# Designing a minibinder for a Rhodococcus DUF3263 protein

A leucine on a short helix, with glycines nearby on either side, marks the binding site on this DUF3263 domain-containing protein from Rhodococcus. The binder has 80 residues and meets it with helices 1 and 3. Every structure here, and every gain, loss or tie, is a computed estimate rather than a measurement.

Target sequence: MNAEERAMLELARIWAPYGGARPGDILVEFGISPAMFYARITRLLRTIAIRNMPLAERHLIQENAARYSVSPVSM

Starting binder: MTPLEILKKAIRKYFKPADESGKASPAEMAGILKKLIALLKKLIKQIGDKDPELRARFEKNLEDFKALKKQYEEAAKALQ

Here is the predicted structure of the unmutated complex.
Amino acid sequence: MNAEERAMLELARIWAPYGGARPGDILVEFGISPAMFYARITRLLRTIAIRNMPLAERHLIQENAARYSVSPVSM
Amino acid sequence: MTPLEILKKAIRKYFKPADESGKASPAEMAGILKKLIALLKKLIKQIGDKDPELRARFEKNLEDFKALKKQYEEAAKALQ
């Protein structure tokens, strides 16, 4: 997992209990849309074993990702 | 300032506060993105061939900013 992917995951983890990373923070740090951000996070969670991530935290991140796939601007 | 720092500063100044307030309309958010898209196009031109990796990153960012602007425009039309 490279440094950018680690930074993306950390942002998603920080905001997991609060409904997901804010579009403004995502744009500032990575220059991508919330939908693209969470698509990459979902791929990362599927393909890389996250040894120390609690199951509840993973589920929150996945729930936030699902919300952006339906309506990324309705927040 | 580097092109990346210029872009981040503009996002922090215009987009992030409007988004966090919860009070900016979708039309206002689309307007902010229109200005950021213009800035990003200018930065891409200034980079030219001097930094191909940053240029490629910015071109991908540009497509995402356009997609996000379109989503806000669609939301704005839904409110009419």

Each variant applies its swaps to the running best, initially the starting binder, and is compared with it.

## 1. A76D

Binder Ala76, on helix 3, has no steady target contact. After A76D, the binder is predicted to lose affinity. No reliable pose emerges, and the contacts do not explain why.

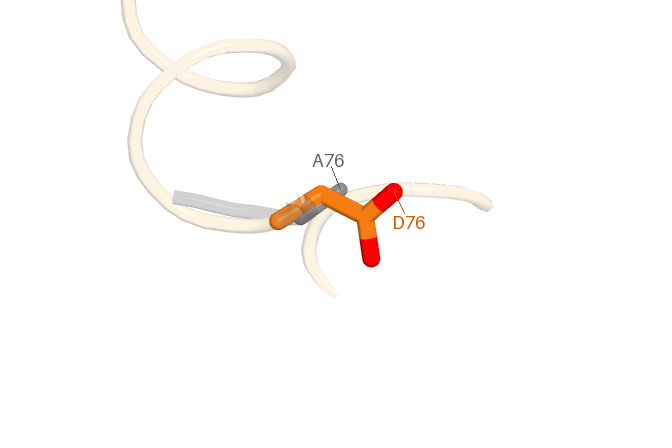
A76D overlaid on the earlier pose, with the old side chain gray, the new one orange and no target residue (blue elsewhere) close enough to draw. Only one of the repeated predictions is pictured each time, with dashes for its possible hydrogen bonds; the text counts only contacts that most of the models share.

## 2. F15W and F65W

Binder Phe15 (helix 1) rests on target Pro23, Gly24 and Leu27, while Phe65 (helix 3) meets target Leu27 and Gly31. Introduced together, F15W and F65W impair predicted binding. The pose is uncertain, and this variant cannot apportion blame between the larger rings.

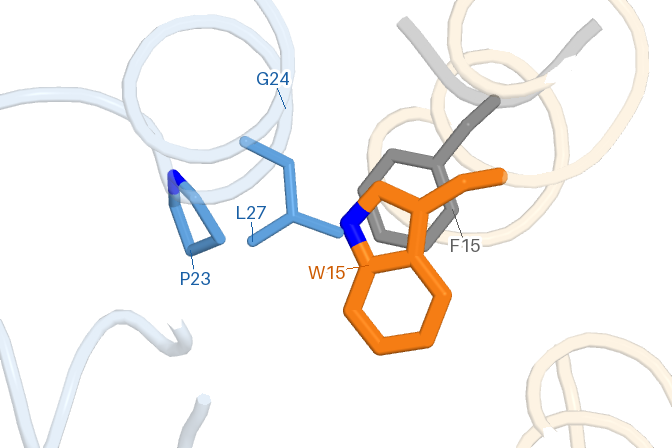
F15W with target Pro23, Gly24 and Leu27.

## 3. K8L and F15K

On helix 1, binder Lys8 touches target Val28 and salt-bridges Glu29, while Phe15 covers target Pro23, Gly24 and Leu27. In brief, the prediction for K8L with F15K is far worse. The complex cannot be modelled convincingly. Removing a salt bridge or putting charge on a nonpolar patch could each be responsible.

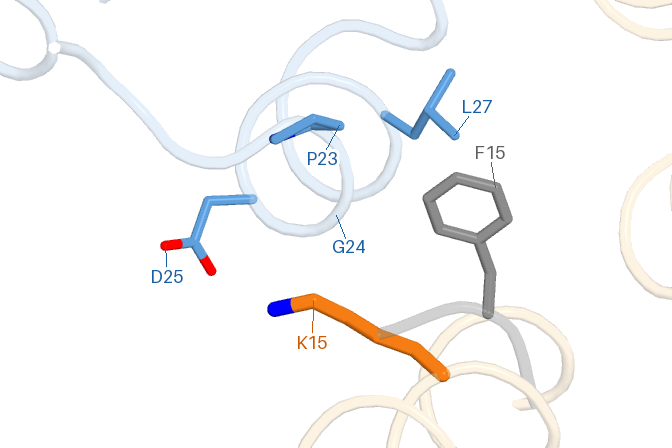
F15K overlaid on the earlier pose, with target Pro23, Gly24, Asp25 and Leu27.

## 4. F15W

Binder Phe15, lying on target Pro23, Gly24 and Leu27, now changes alone. With F15W in place, predicted binding is far weaker, with no dependable pose. Tryptophan may be too bulky to sit so close to the target backbone.

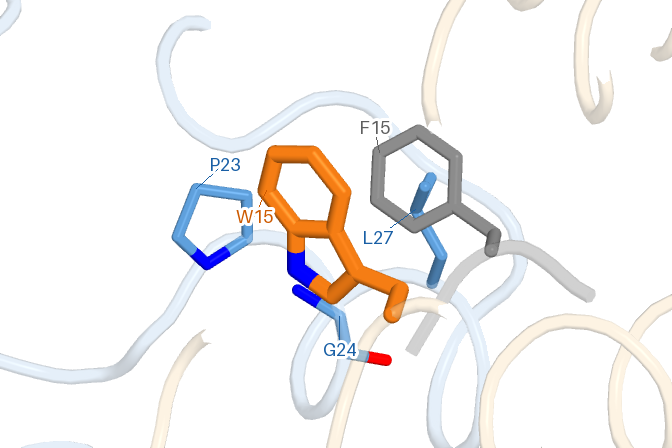
F15W beside target Pro23, Gly24 and Leu27.

## 5. L68M

Binder Leu68, on helix 3, contacts target Leu27. After L68M, the binder is expected to show a loss in affinity. The pose is unresolved, so contacts offer no explanation for methionine's cost in this background.

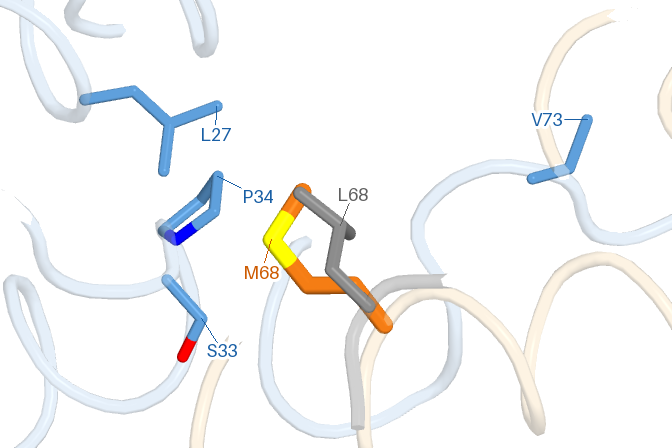
L68M with target Leu27, Ser33, Pro34 and Val73.

## 6. N61W

Binder Asn61, on helix 3, touches target Gly31 and hydrogen-bonds to its backbone. When introduced, N61W impairs modelled binding. No trustworthy pose results; a large ring probably crowds this target loop.

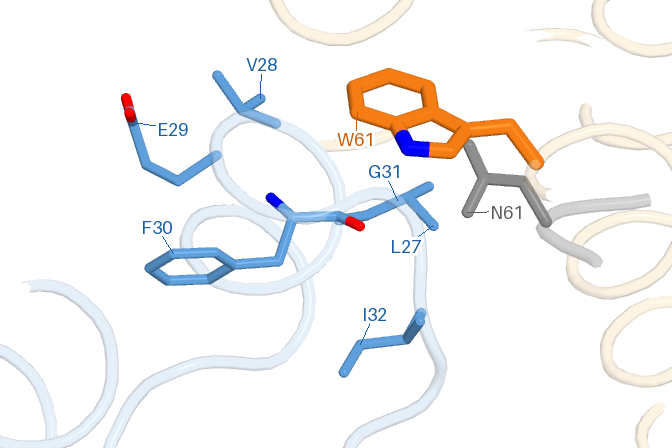
N61W with target residues Leu27 through Ile32.

## 7. N61S and L68M

Binder Asn61 bonds to the backbone of target Gly31, and Leu68 leans on target Leu27. In a word, the prediction for N61S with L68M is better, and this becomes the running best.

The pose shifts. Ser61 keeps the hydrogen bond without pressing on Gly31, Met68 reaches target Leu27, Ser33 and Pro34, and binder Asp64 leaves target Met36. Since L68M alone fared worse, the smaller serine may let the helix settle where methionine fits.

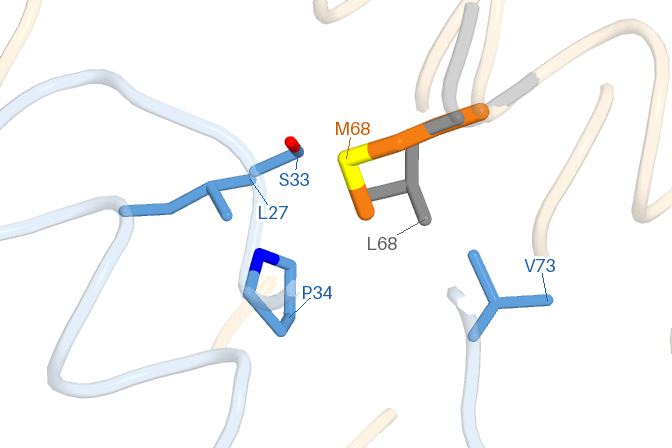
L68M with target Leu27, Ser33, Pro34 and Val73.

## 8. Q71M

Binder Gln71, on helix 3, touches target Pro72. With Q71M in place, computed binding is weaker. Met71 meets target Val73 instead, the pose moves, and binder Lys8 loses target Val28. The new nonpolar contact apparently fails to repay those losses.

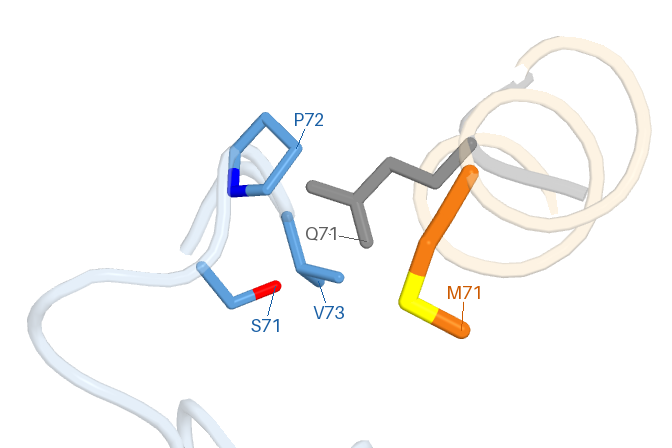
Q71M with target Ser71, Pro72 and Val73.

## 9. S61H

Binder Ser61 hydrogen-bonds to the backbone of target Gly31. After S61H, predicted affinity falls. Histidine keeps that bond and also presses against Gly31 as the pose shifts, which suggests that bulk is unwelcome here.

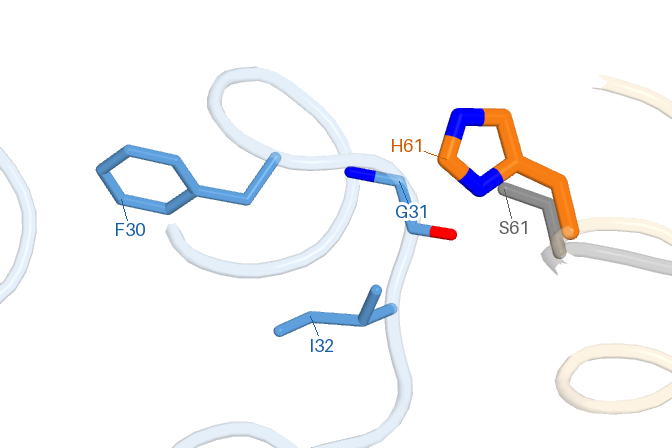
S61H with target Phe30, Gly31 and Ile32.

## 10. F15Q

Binder Phe15 covers target Pro23, Gly24 and Leu27. Introducing F15Q severely impairs predicted binding and leaves the pose in doubt. A polar amide is probably a poor cover for this nonpolar surface.

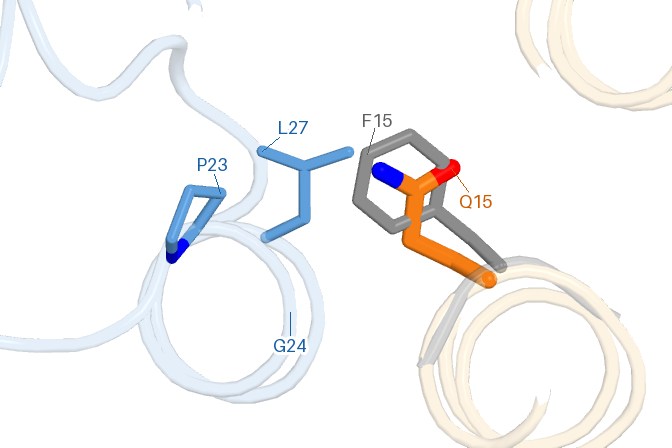
F15Q overlaid on the earlier pose, with target Pro23, Gly24 and Leu27.

## 11. E20R

Binder Glu20, on helix 1, sits near the like-charged target Asp25. The one-word prediction for E20R is worse. In a shifted pose, Arg20 only grazes target Trp15 and Arg22 and makes no salt bridge to Asp25. It may simply trade one repulsion for another.

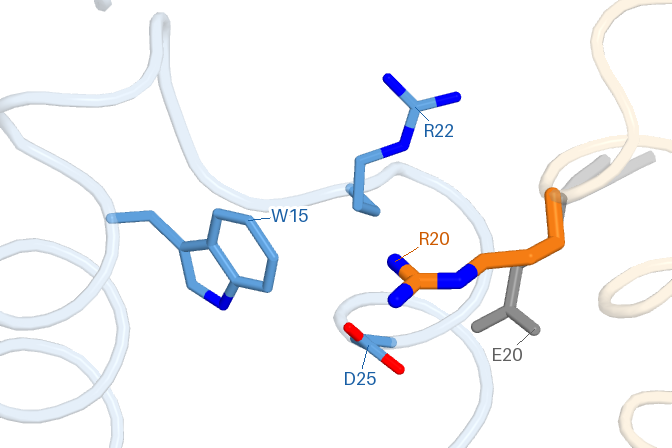
E20R with target Trp15, Arg22 and Asp25.

## 12. F15I

Binder Phe15 lies against target Pro23, Gly24 and Leu27. With F15I in place, binding is predicted to be much weaker, and no credible pose is found. Being hydrophobic seems insufficient: the patch likely needs a flat ring of phenylalanine's size.

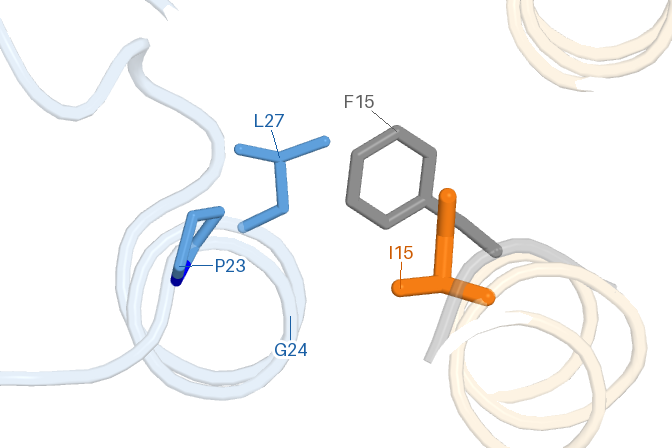
F15I overlaid on the earlier pose, with target Pro23, Gly24 and Leu27.

## 13. F65M

In the running best, binder Phe65 contacts target Leu27. After F65M, the binder shows a large predicted gain in affinity, and the swap is kept.

Met65 still meets Leu27, but the pose shifts. On helix 1, binder Asp19 gains a backbone hydrogen bond and a salt bridge with target Arg22, plus contact with Gly24. The benefit may therefore come from reseating the whole binder.

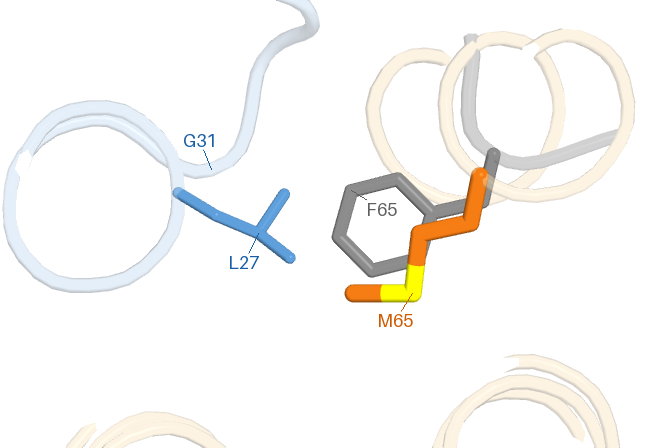
F65M with target Leu27 and Gly31.

## 14. P26K and A75F

Neither binder Pro26 (helix 2) nor Ala75 (helix 3) steadily touches the target. Together, P26K and A75F greatly impair modelled binding. Lys26 stays clear and Phe75 reaches target Pro72, but as the pose shifts, binder Arg12 loses target Val28, and Phe15 and Lys16 lose target Gly24. Either swap could be loosening helix 1's hold.

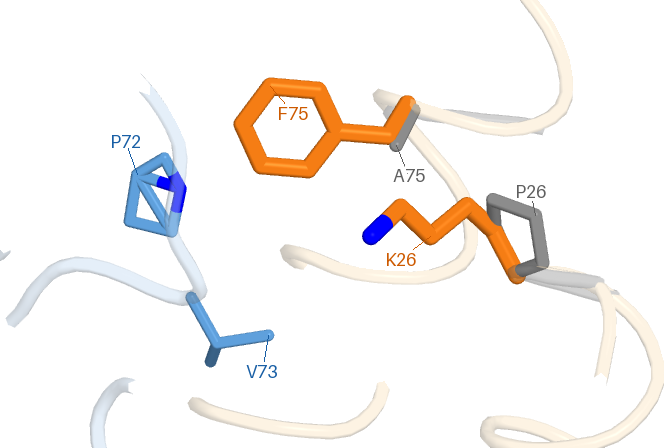
A75F and P26K with target Pro72 and Val73, the old binder overlaid on the new pose.

## 15. L33W

Binder Leu33, on helix 2, just brushes target Leu27. Summed up, the prediction for L33W is far worse. No firm pose appears; tryptophan may disrupt packing between the binder's own helices.

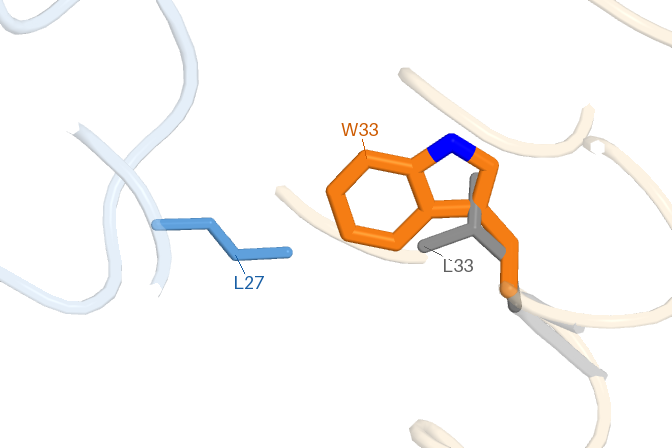
L33W overlaid on the earlier pose, with target Leu27.

## 16. D64T

Binder Asp64, on helix 3, touches target Ile32 and Ser33 and hydrogen-bonds to both the backbone and side chain of Ser33. With D64T in place, expected binding is far weaker.

Thr64 keeps the packing but loses the bonds. Binder Met68 gains target Val73, while Lys16 loses target Val28 and Asp19 loses its backbone bond to target Arg22 and its contact with Gly24. The carboxylate likely anchors the pose by accepting hydrogen bonds that the shorter threonine misses.

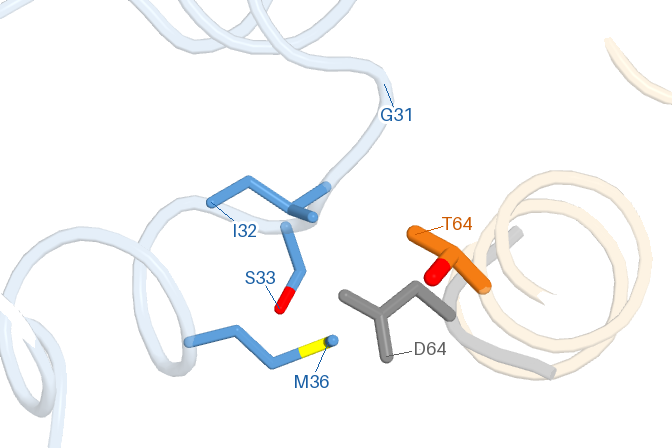
D64T with target Gly31, Ile32, Ser33 and Met36.

## 17. M68L

Binder Met68 spans target Leu27, Ser33 and Pro34. After M68L, predicted affinity drops sharply. Leucine retains only Pro34. Although leucine was preferred in the starting design, the present pose seems to need methionine's longer, unbranched reach.

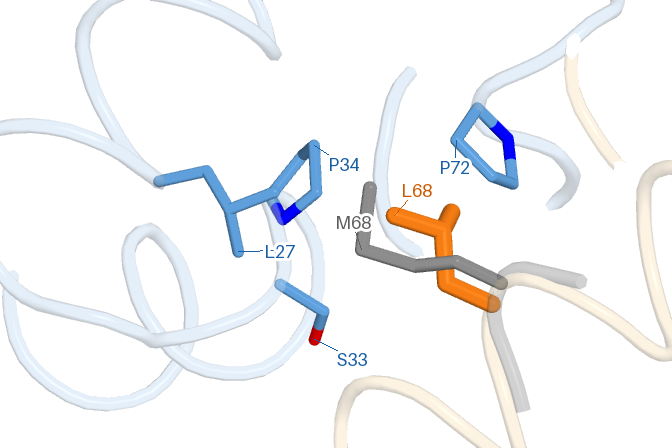
M68L with target Leu27, Ser33, Pro34 and Pro72.

## 18. P26A

Binder Pro26 makes no lasting target contact. When introduced alone, P26A badly impairs computed binding, leaving the pose undetermined. Contacts do not account for this, though proline may help shape the start of helix 2.

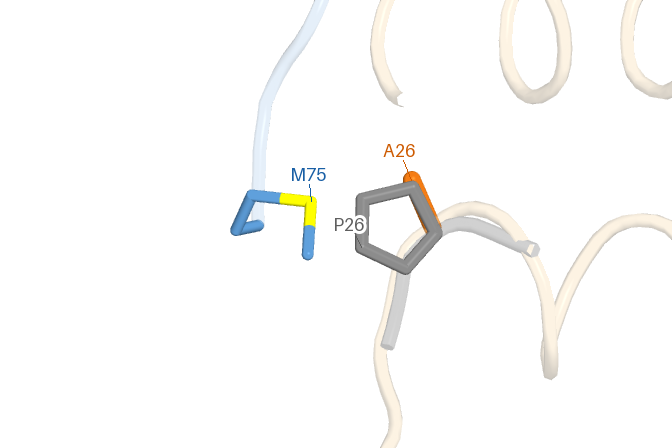
P26A overlaid on the earlier pose, with target Met75.

## 19. M65W

Binder Met65 rests on target Leu27. In a word, M65W is predicted to be better, and it joins the running best.

Trp65 covers target Leu27 and Gly31 and hydrogen-bonds to the Gly31 backbone, probably through its ring NH. Binder Asp64 trades target Ile32 for Met36, and Met68 loses target Pro34. Combining packing with a hydrogen bond plausibly explains the gain. Tryptophan's earlier showing here, in variant 2, was confounded by F15W.

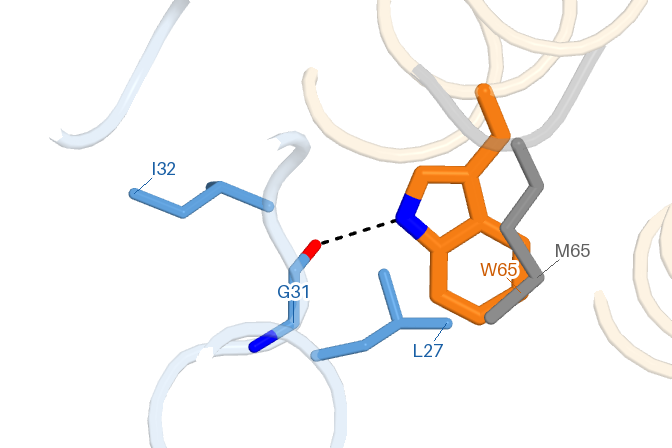
M65W with target Leu27, Gly31 and Ile32.

## The best design

Variant 19 is the overall best, carrying N61S, F65W and L68M relative to the start. It is predicted to bind far better than the starting binder, with a confidently modelled interface.

Final binder: MTPLEILKKAIRKYFKPADESGKASPAEMAGILKKLIALLKKLIKQIGDKDPELRARFEKSLEDWKAMKKQYEEAAKALQ

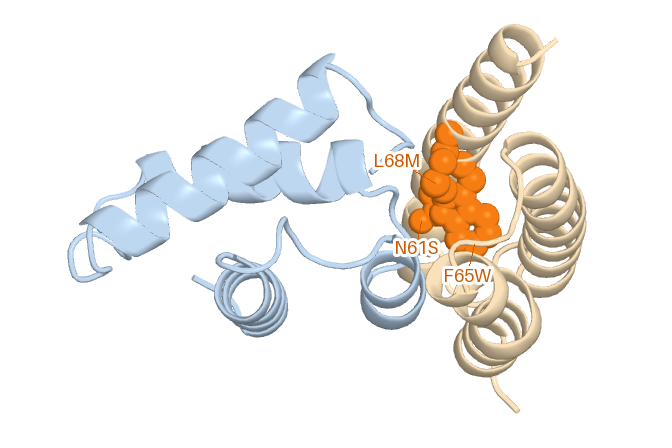
The final complex, with the target pale blue, the binder pale orange and side chains that differ from the start as orange spheres.

## What this target wants

The predictions favor nonpolar cover around target Leu27, supplied by binder Ile11, Phe15 and Trp65. Position 15, over target Pro23 and Gly24, is especially strict: tryptophan, glutamine and isoleucine all fare far worse than phenylalanine. On the same helix, binder Lys16 pairs with target Asp25, and Asp19 bonds to target Arg22 and Gly24, though neither was swapped.

Along the target loop from Gly31 to Ser33, the predictions favor well-placed hydrogen bonds: a small serine at binder position 61, aspartate at 64 and tryptophan at 65. Methionine is preferred at 68 in designs carrying Ser61.

They disfavor bulk at binder positions 33 and 61, replacing Pro26, reversing the charge at 20, and methionine at 71 or aspartate at 76. An added contact is not enough in itself, and a swap that loses in one background can be favored once its neighbors change.